# Editing a minibinder against an MftR C-terminal domain

A surface that mixes oily and charged side chains poses a double problem: a binder must cover the nonpolar groups closely without stranding the charges away from water. The target here, an MftR C-terminal domain-containing protein from Rhizobium tropici, offered such a site, a mostly helical stretch of leucine, methionine and phenylalanine interspersed with glutamate, arginine and lysine.

Target sequence: MLTDAVRKASDESTPLVAARNAVLRVCNAIPSSEMIELDRLMRTSPSVQARKQVFYVQQEDEIYTALRERWPEPERSMALRTVAMLAVGAMRIAGDIFTQENGERPLAELLENIFRSVASEIR

Starting binder, 92 residues: DAEELLEKLEEAEKKGDIDEMIKIMFLLLKEIFDLVSENGDEELPELVDALLFYFFMFIFFRKNGKSNGGSSDDVKEIFKIAKKVLAKIEKQ

Here is the predicted structure of the unmutated complex.
Amino acid sequence: MLTDAVRKASDESTPLVAARNAVLRVCNAIPSSEMIELDRLMRTSPSVQARKQVFYVQQEDEIYTALRERWPEPERSMALRTVAMLAVGAMRIAGDIFTQENGERPLAELLENIFRSVASEIR
Amino acid sequence: DAEELLEKLEEAEKKGDIDEMIKIMFLLLKEIFDLVSENGDEELPELVDALLFYFFMFIFFRKNGKSNGGSSDDVKEIFKIAKKVLAKIEKQ
């Protein structure tokens, strides 16, 4: 679904905005105390954490592929790969904080704060 | 009563009730976790880990309903693994 959101992004979107909105859509679809409890259970297992890391790399590759479909210029390839990495990384970090805070702040708010912080630091 | 939860999960799947499926899967996971904590079989922790991961994948993709078979395939794996865990516990 991340790739579908990137493919349907506005023509006025930058690659970073398209990727941010894609992961934001996923975050808005994942609500609930049950998910926090599941995440805590998964943290007790190094094997599950390793599987999650592989899963996240696969999501990076899929976002990158969708970004390349929209912005096919060869000279942008490295930047698009970096954008995909940042989007999935932001999603991982937002999820970690969301679970640590027991859902006190909405997941989408955390994600937006992360993107805003990245934009500030990269200047 | 994990077997009863599996029957309810199958009924919810037939109805396509994703929110009900998630609720049942969570209850099933808690029941299996309790049962496994009382059992020393070496293979059970890895099976529970696999179950956790497929449940995570199912929830991750649930908004899309009909991804390229991902959610349907994940449910099949959840059934297979849960039944294997219960069968191993029953042999105690």

The binder met the target mainly through its second and third helices, and each round edited the working design, the best one so far. All structures and outcomes here were computed, not measured, and real binding may differ.

## Round 1: A to D at position 50

The binder's A50, in helix 3, only grazed the target's R51. Predicted binding improved after the edit, and the variant became the working design. D50 formed a salt bridge with R51, probably the source of the gain, since alanine offers a positive charge no partner. The binder's L29 also picked up the target's L41.

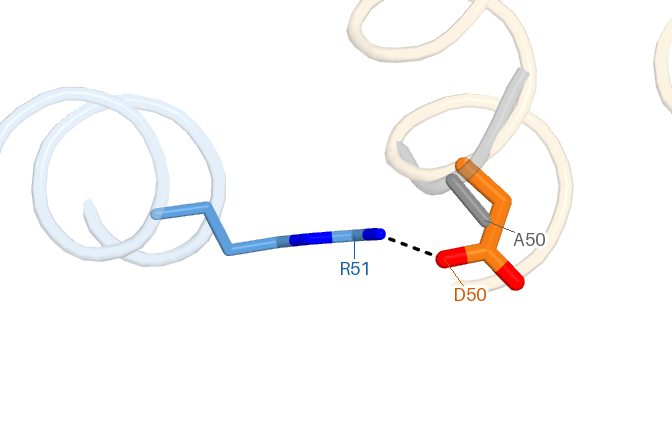
A to D at position 50 beside R51, with the old side chain gray, the new one orange and target residues blue. Each close-up shows one of several predicted models, with close polar atoms joined by dashes; the text counts only contacts that most of the models share.

## Round 2: I to L at position 22

The binder's I22, in helix 2, rested against the target's E34. The edit left the modelled complex about as stable as before and was not kept. L22 merely brushed the target's P31, while the binder's K30 replaced its F26 against the target's E37, apparently an even trade.

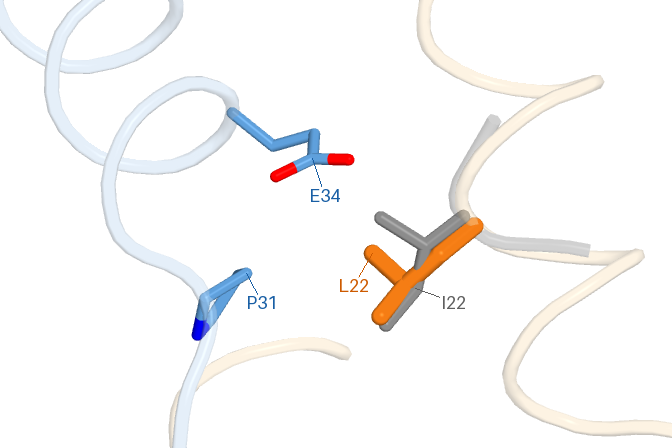
I to L at position 22, with the target's P31 and E34.

## Round 3: I to K at position 22, L to I at 52, K to F at 63

The binder's I22 touched the target's E34, L52 in helix 3 lay against L41 and M42, and the loop residue K63 met A29 and P31. These edits compromised predicted affinity and were dropped. The variant could not be placed reliably, so no contacts explained the loss.

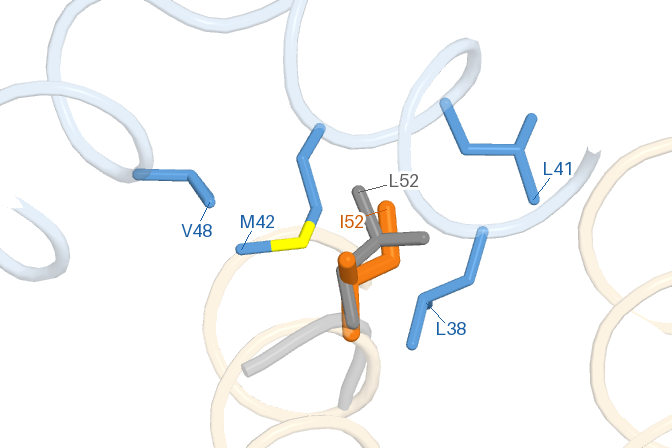
L to I at position 52, with the target's L38, L41, M42 and V48.

## Round 4: F to I at position 33

The binder's F33, in helix 2, made glancing contact with the target's L41 and T44. Tighter binding was computed, and the edit was carried forward. I33 settled against L41, suggesting that a compact branched chain fitted this leucine better than a flat ring. Elsewhere, the binder's I22 gained the target's P31 and F60 gained L2, while K63 lost A29.

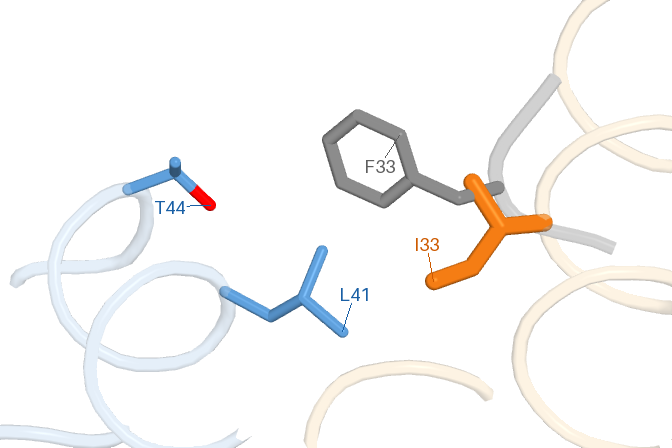
F to I at position 33, with the target's L41 and T44.

## Round 5: F to W at position 53, F to Y at 60 and 61

In helix 3, the binder's F53 touched the target's R51 and F55, F60 reached L2, V26, F55, Q59 and M91, and F61 leaned on F55. Predicted binding improved, and all three edits joined the working design.

W53 kept the old contacts and added the target's M42 and K52. Y60 gave up L2 and M91 but hydrogen-bonded to Q59, while Y61 only skimmed the surface. The broader ring and the new bond plausibly outweighed the losses, which included a hydrogen bond from the binder's R62 to the target's A29 backbone. No edit could be credited alone.

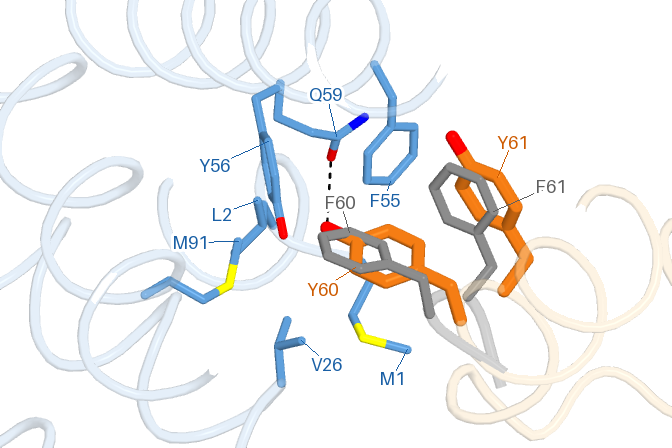
F to Y at positions 60 and 61, with target residues including V26, F55, Q59 and M91.

## Round 6: M to A at position 57, Y to R at 60, N to Q at 64

The binder's M57 and Y60 both lay against the target's F55, Y60 also engaged V26 and Q59, and the loop residue N64 touched M1. The edits were predicted to destabilize the complex severely and were discarded. No dependable binding arrangement emerged. Shortening one side chain and charging another may have stripped the target's F55 of nonpolar cover.

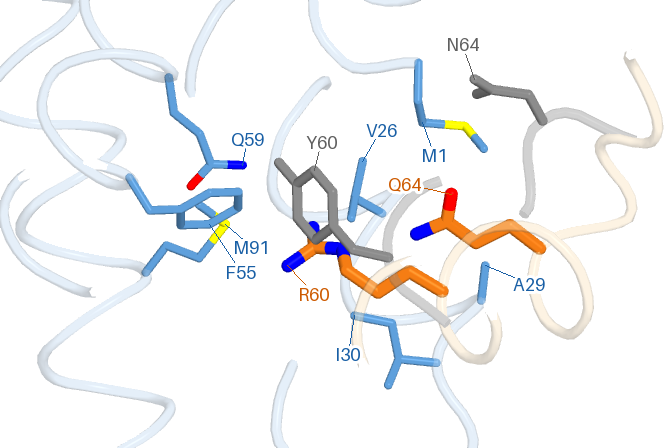
Y to R at position 60 and N to Q at 64, with target residues including M1, V26, F55 and Q59.

## Round 7: E to K at position 4

The binder's E4, in helix 1, had no lasting contact with the target. The edit spared predicted affinity and was not retained. K4 made none either, so the charge reversal was probably too remote to matter, although the binder's K30 slipped off the target's E37.

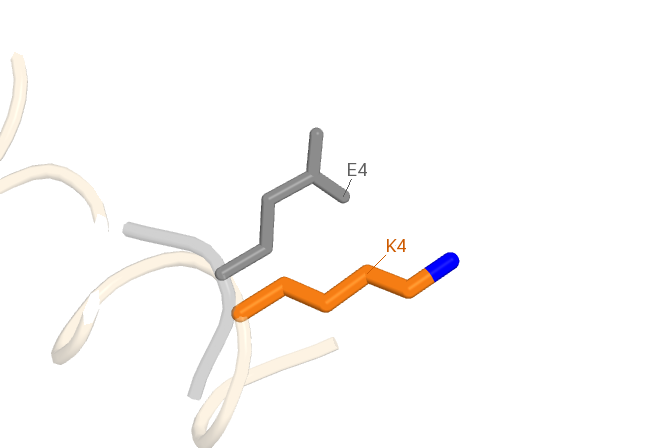
E to K at position 4, with no target residue near enough to draw.

## Round 8: F to K at position 26, L to Y at 29, Y to V at 61

The binder's F26 covered the target's E37 and L38, L29 touched L41, and Y61 skimmed M1, F55 and Q59. Much weaker binding was computed, and the working design stood.

K26 formed a salt bridge with the target's E37 but left L38. Y29 still met L41, V61 lost contact, and the binder's K30 and I33 came away from E37 and L41, respectively. A new charge pair apparently could not repay the lost packing.

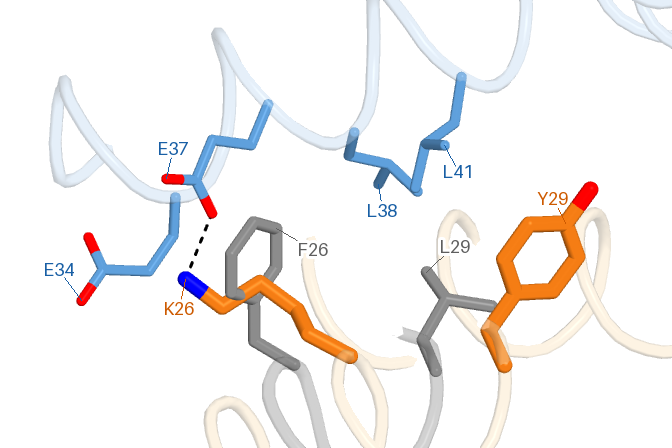
F to K at position 26 and L to Y at 29, with the target's E34, E37, L38 and L41.

## Round 9: D to N at position 49, L to M at 52, Y to D at 61

The binder's D49 hydrogen-bonded to the target's S45 and touched V48, L52 sat against L41 and M42, and Y61 lightly met M1, F55 and Q59. Predicted binding fell sharply, and the edits were dropped. The variant's placement was uncertain. Neutralizing D49 may have weakened its hydrogen bond, but either other edit could have been responsible.

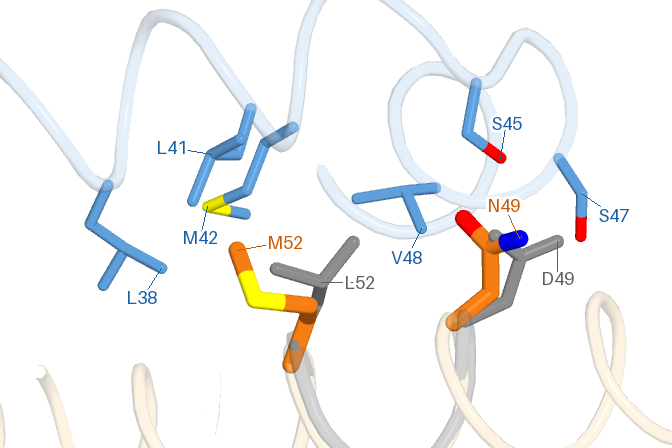
D to N at position 49 and L to M at 52, overlaid on the earlier pose, with target residues including L41, M42, S45 and V48.

## Round 10: K to L at position 23, D to A at 49, F to L at 56

The binder's K23 had no steady partner, D49 bonded to the target's S45, and F56 nestled among M35, M42, K52 and F55. The modelled complex was greatly destabilized, and nothing was kept. No reliable structure showed why, though alanine cannot make the side-chain bond to S45 and leucine would fill less space than F56.

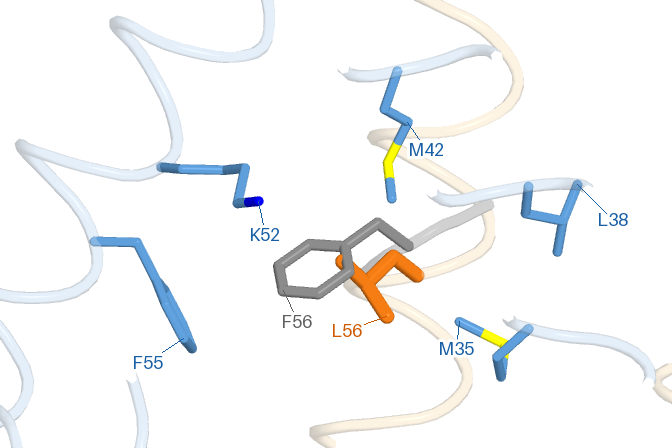
F to L at position 56, with the target's M35, L38, M42, K52 and F55.

## Round 11: F to E at position 26, L to F at 52, W to Y at 53

The binder's F26 touched the target's E37 and L38, L52 met L41 and M42, and W53 spanned M42, R51, K52 and F55. The edits badly compromised predicted affinity and were set aside. The binder's position could not be resolved. Repulsion between its E26 and the target's E37 was one possible cause, and crowding at position 52 another.

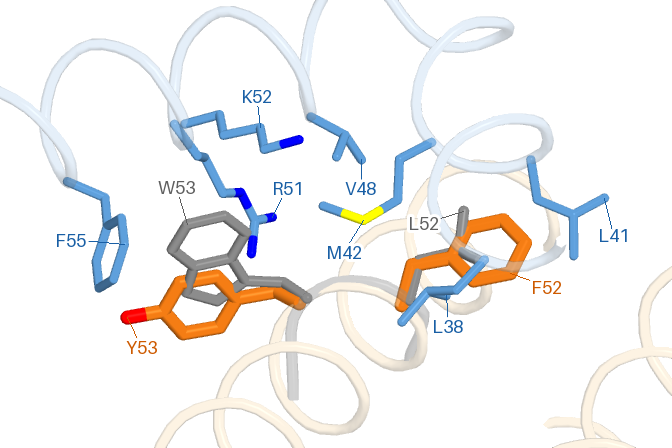
L to F at position 52 and W to Y at 53, overlaid on the earlier pose, with target residues including L41, M42, R51 and F55.

## Round 12: I to T at position 22, F to L at 26

The binder's I22 rested on the target's E34, and F26 on E37 and L38. Tighter binding was computed, and both edits entered the working design.

T22 touched the target's P31 and E34, and L26 lay along E34 and E37. The binder's I59 gained E34, Y60 regained M91 and R62 reached P31, while K30 and K63 lost packing contacts. Smaller, uncharged side chains may have let the helices seat better, though the two edits were not tested separately.

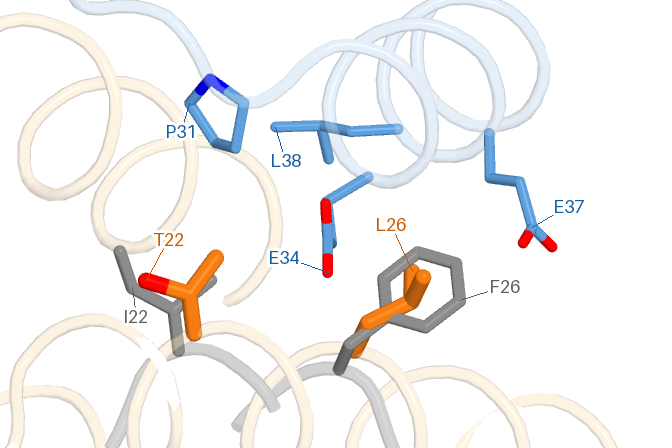
I to T at position 22 and F to L at 26, with the target's P31, E34, E37 and L38.

## Round 13: I to T at position 81

The binder's I81, in helix 4, lay outside the interface. Predicted binding was essentially unchanged, and the edit was not kept. T81 likewise stayed clear of the target.

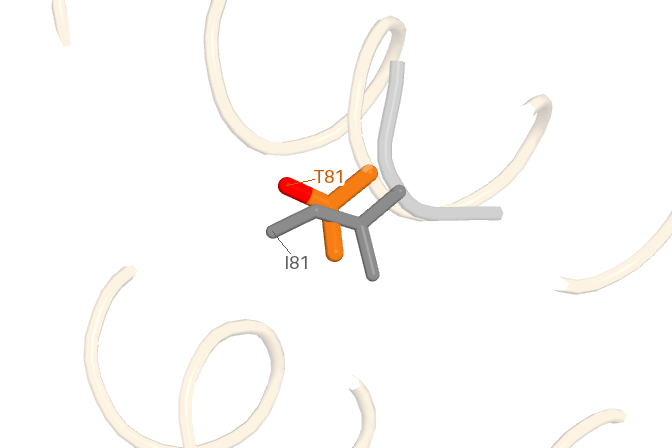
I to T at position 81, with no target residue close enough to show.

## Round 14: N to D at position 68

The binder's loop residue N68 had no regular partner on the target. The edit left the modelled complex about as stable, so the working design remained. D68 found no partner either, presumably leaving its charge in water.

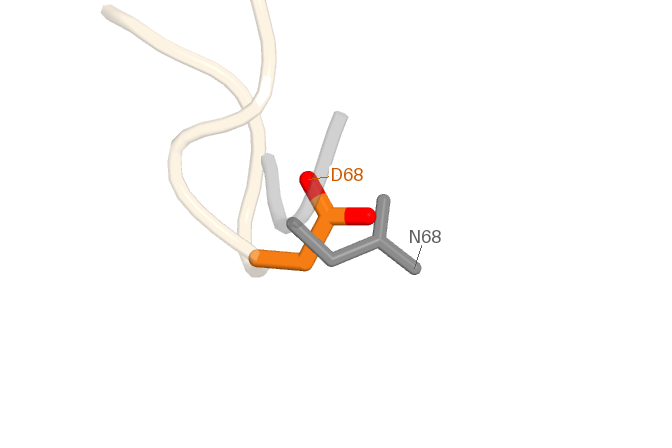
N to D at position 68, with no target residue within drawing range.

## Round 15: M to L at position 57

The binder's M57 lay against the target's F55. The edit spared predicted affinity and was not adopted. L57 kept that contact, suggesting that either nonpolar chain could serve, and the binder's K63 gained the target's A29.

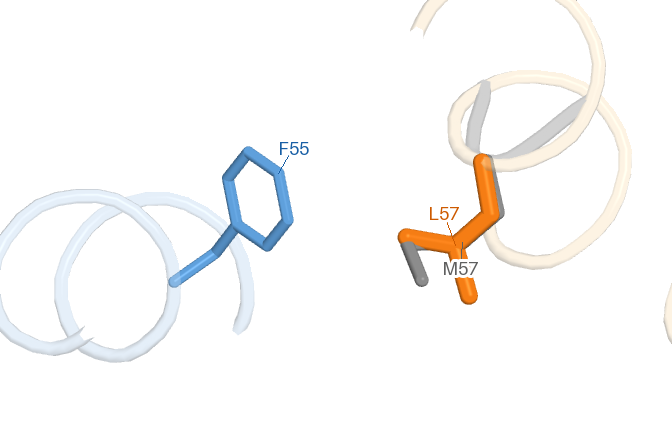
M to L at position 57, with the target's F55.

## Round 16: E to K at position 7, K to Y at 63, N to V at 64

The binder's E7 was off the interface, K63 grazed the target's A29, and N64 hydrogen-bonded to the backbone of R25. Computed binding was about the same, and the edits were not kept.

K7 stayed unengaged, Y63 met the target's P31, and V64 traded the hydrogen bond for contact with V26. The binder's T22, I59 and Y60 lost P31, E34 and M91, respectively, perhaps cancelling any gain.

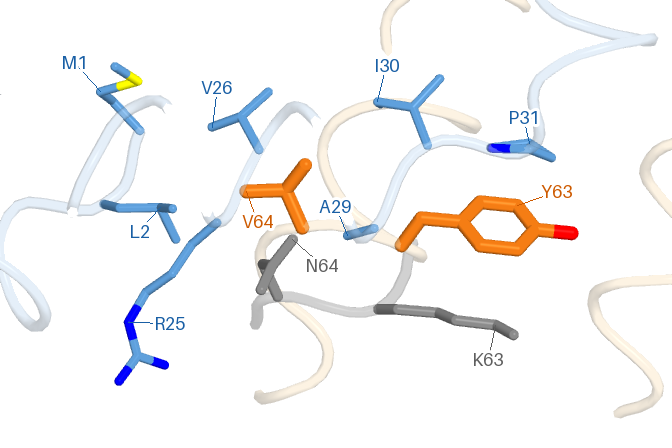
K to Y at position 63 and N to V at 64, with target residues including R25, V26, A29 and P31.

## Round 17: I to Y at position 33, F to W at 55

The binder's I33 touched the target's L41, and the binder's F55 touched L38. Predicted binding was greatly reduced, and the edits were discarded.

Y33 left the target's L41 and only brushed T44, while W55 stayed on L38. The binder's K63 gained P31, but T22, I59 and Y60 lost P31, E34 and M91. A ring again seemed a poor fit at position 33, although the bulkier W55 may also have displaced the helices.

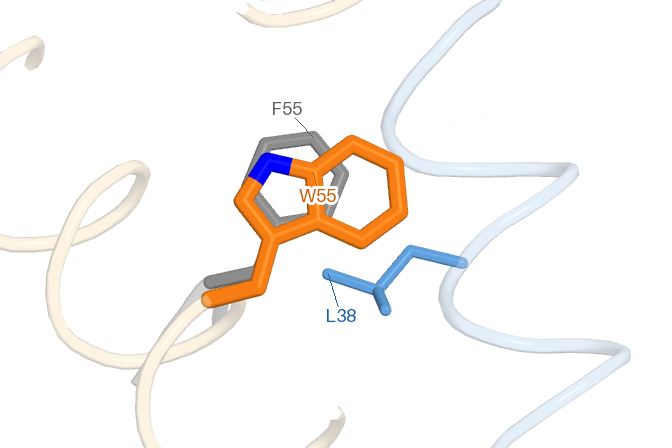
F to W at position 55, with the target's L38.

## The resulting design

The best design overall came from round 12 and carried the edits of rounds 1, 4, 5 and 12. It was predicted to bind far better than the starting binder, with a confidently modelled interface.

Final sequence: DAEELLEKLEEAEKKGDIDEMTKIMLLLLKEIIDLVSENGDEELPELVDDLLWYFFMFIYYRKNGKSNGGSSDDVKEIFKIAKKVLAKIEKQ

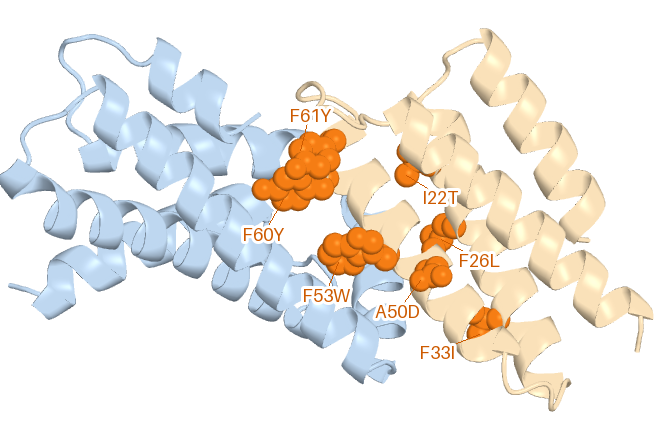
The final complex, with the target pale blue, the binder pale orange and side chains that differ from the start as orange spheres.

## What this target wants

The predictions favored a nonpolar face on the binder's helix 3. Its L52, F55 and F56 covered the target's patch of M35, L38, L41 and M42, while W53, F56, Y60 and methionine or leucine at 57 surrounded the target's F55. Polar groups suited places with a specific partner: the binder's D49 with the target's S45, D50 with R51, and Y60 with Q59.

On helix 2, the predictions favored modest, uncharged side chains: isoleucine rather than a ring at 33, and threonine at 22 together with leucine at 26. Single edits away from the interface made little difference.

The changes to avoid were those recurring in or marking the weakest predictions: charge at binder positions 26, 60 or 61, replacement of D49 or L52, and shrinking W53, F56 or M57 to tyrosine, leucine or alanine, respectively. All were tried only alongside other edits, so their individual costs remained uncertain.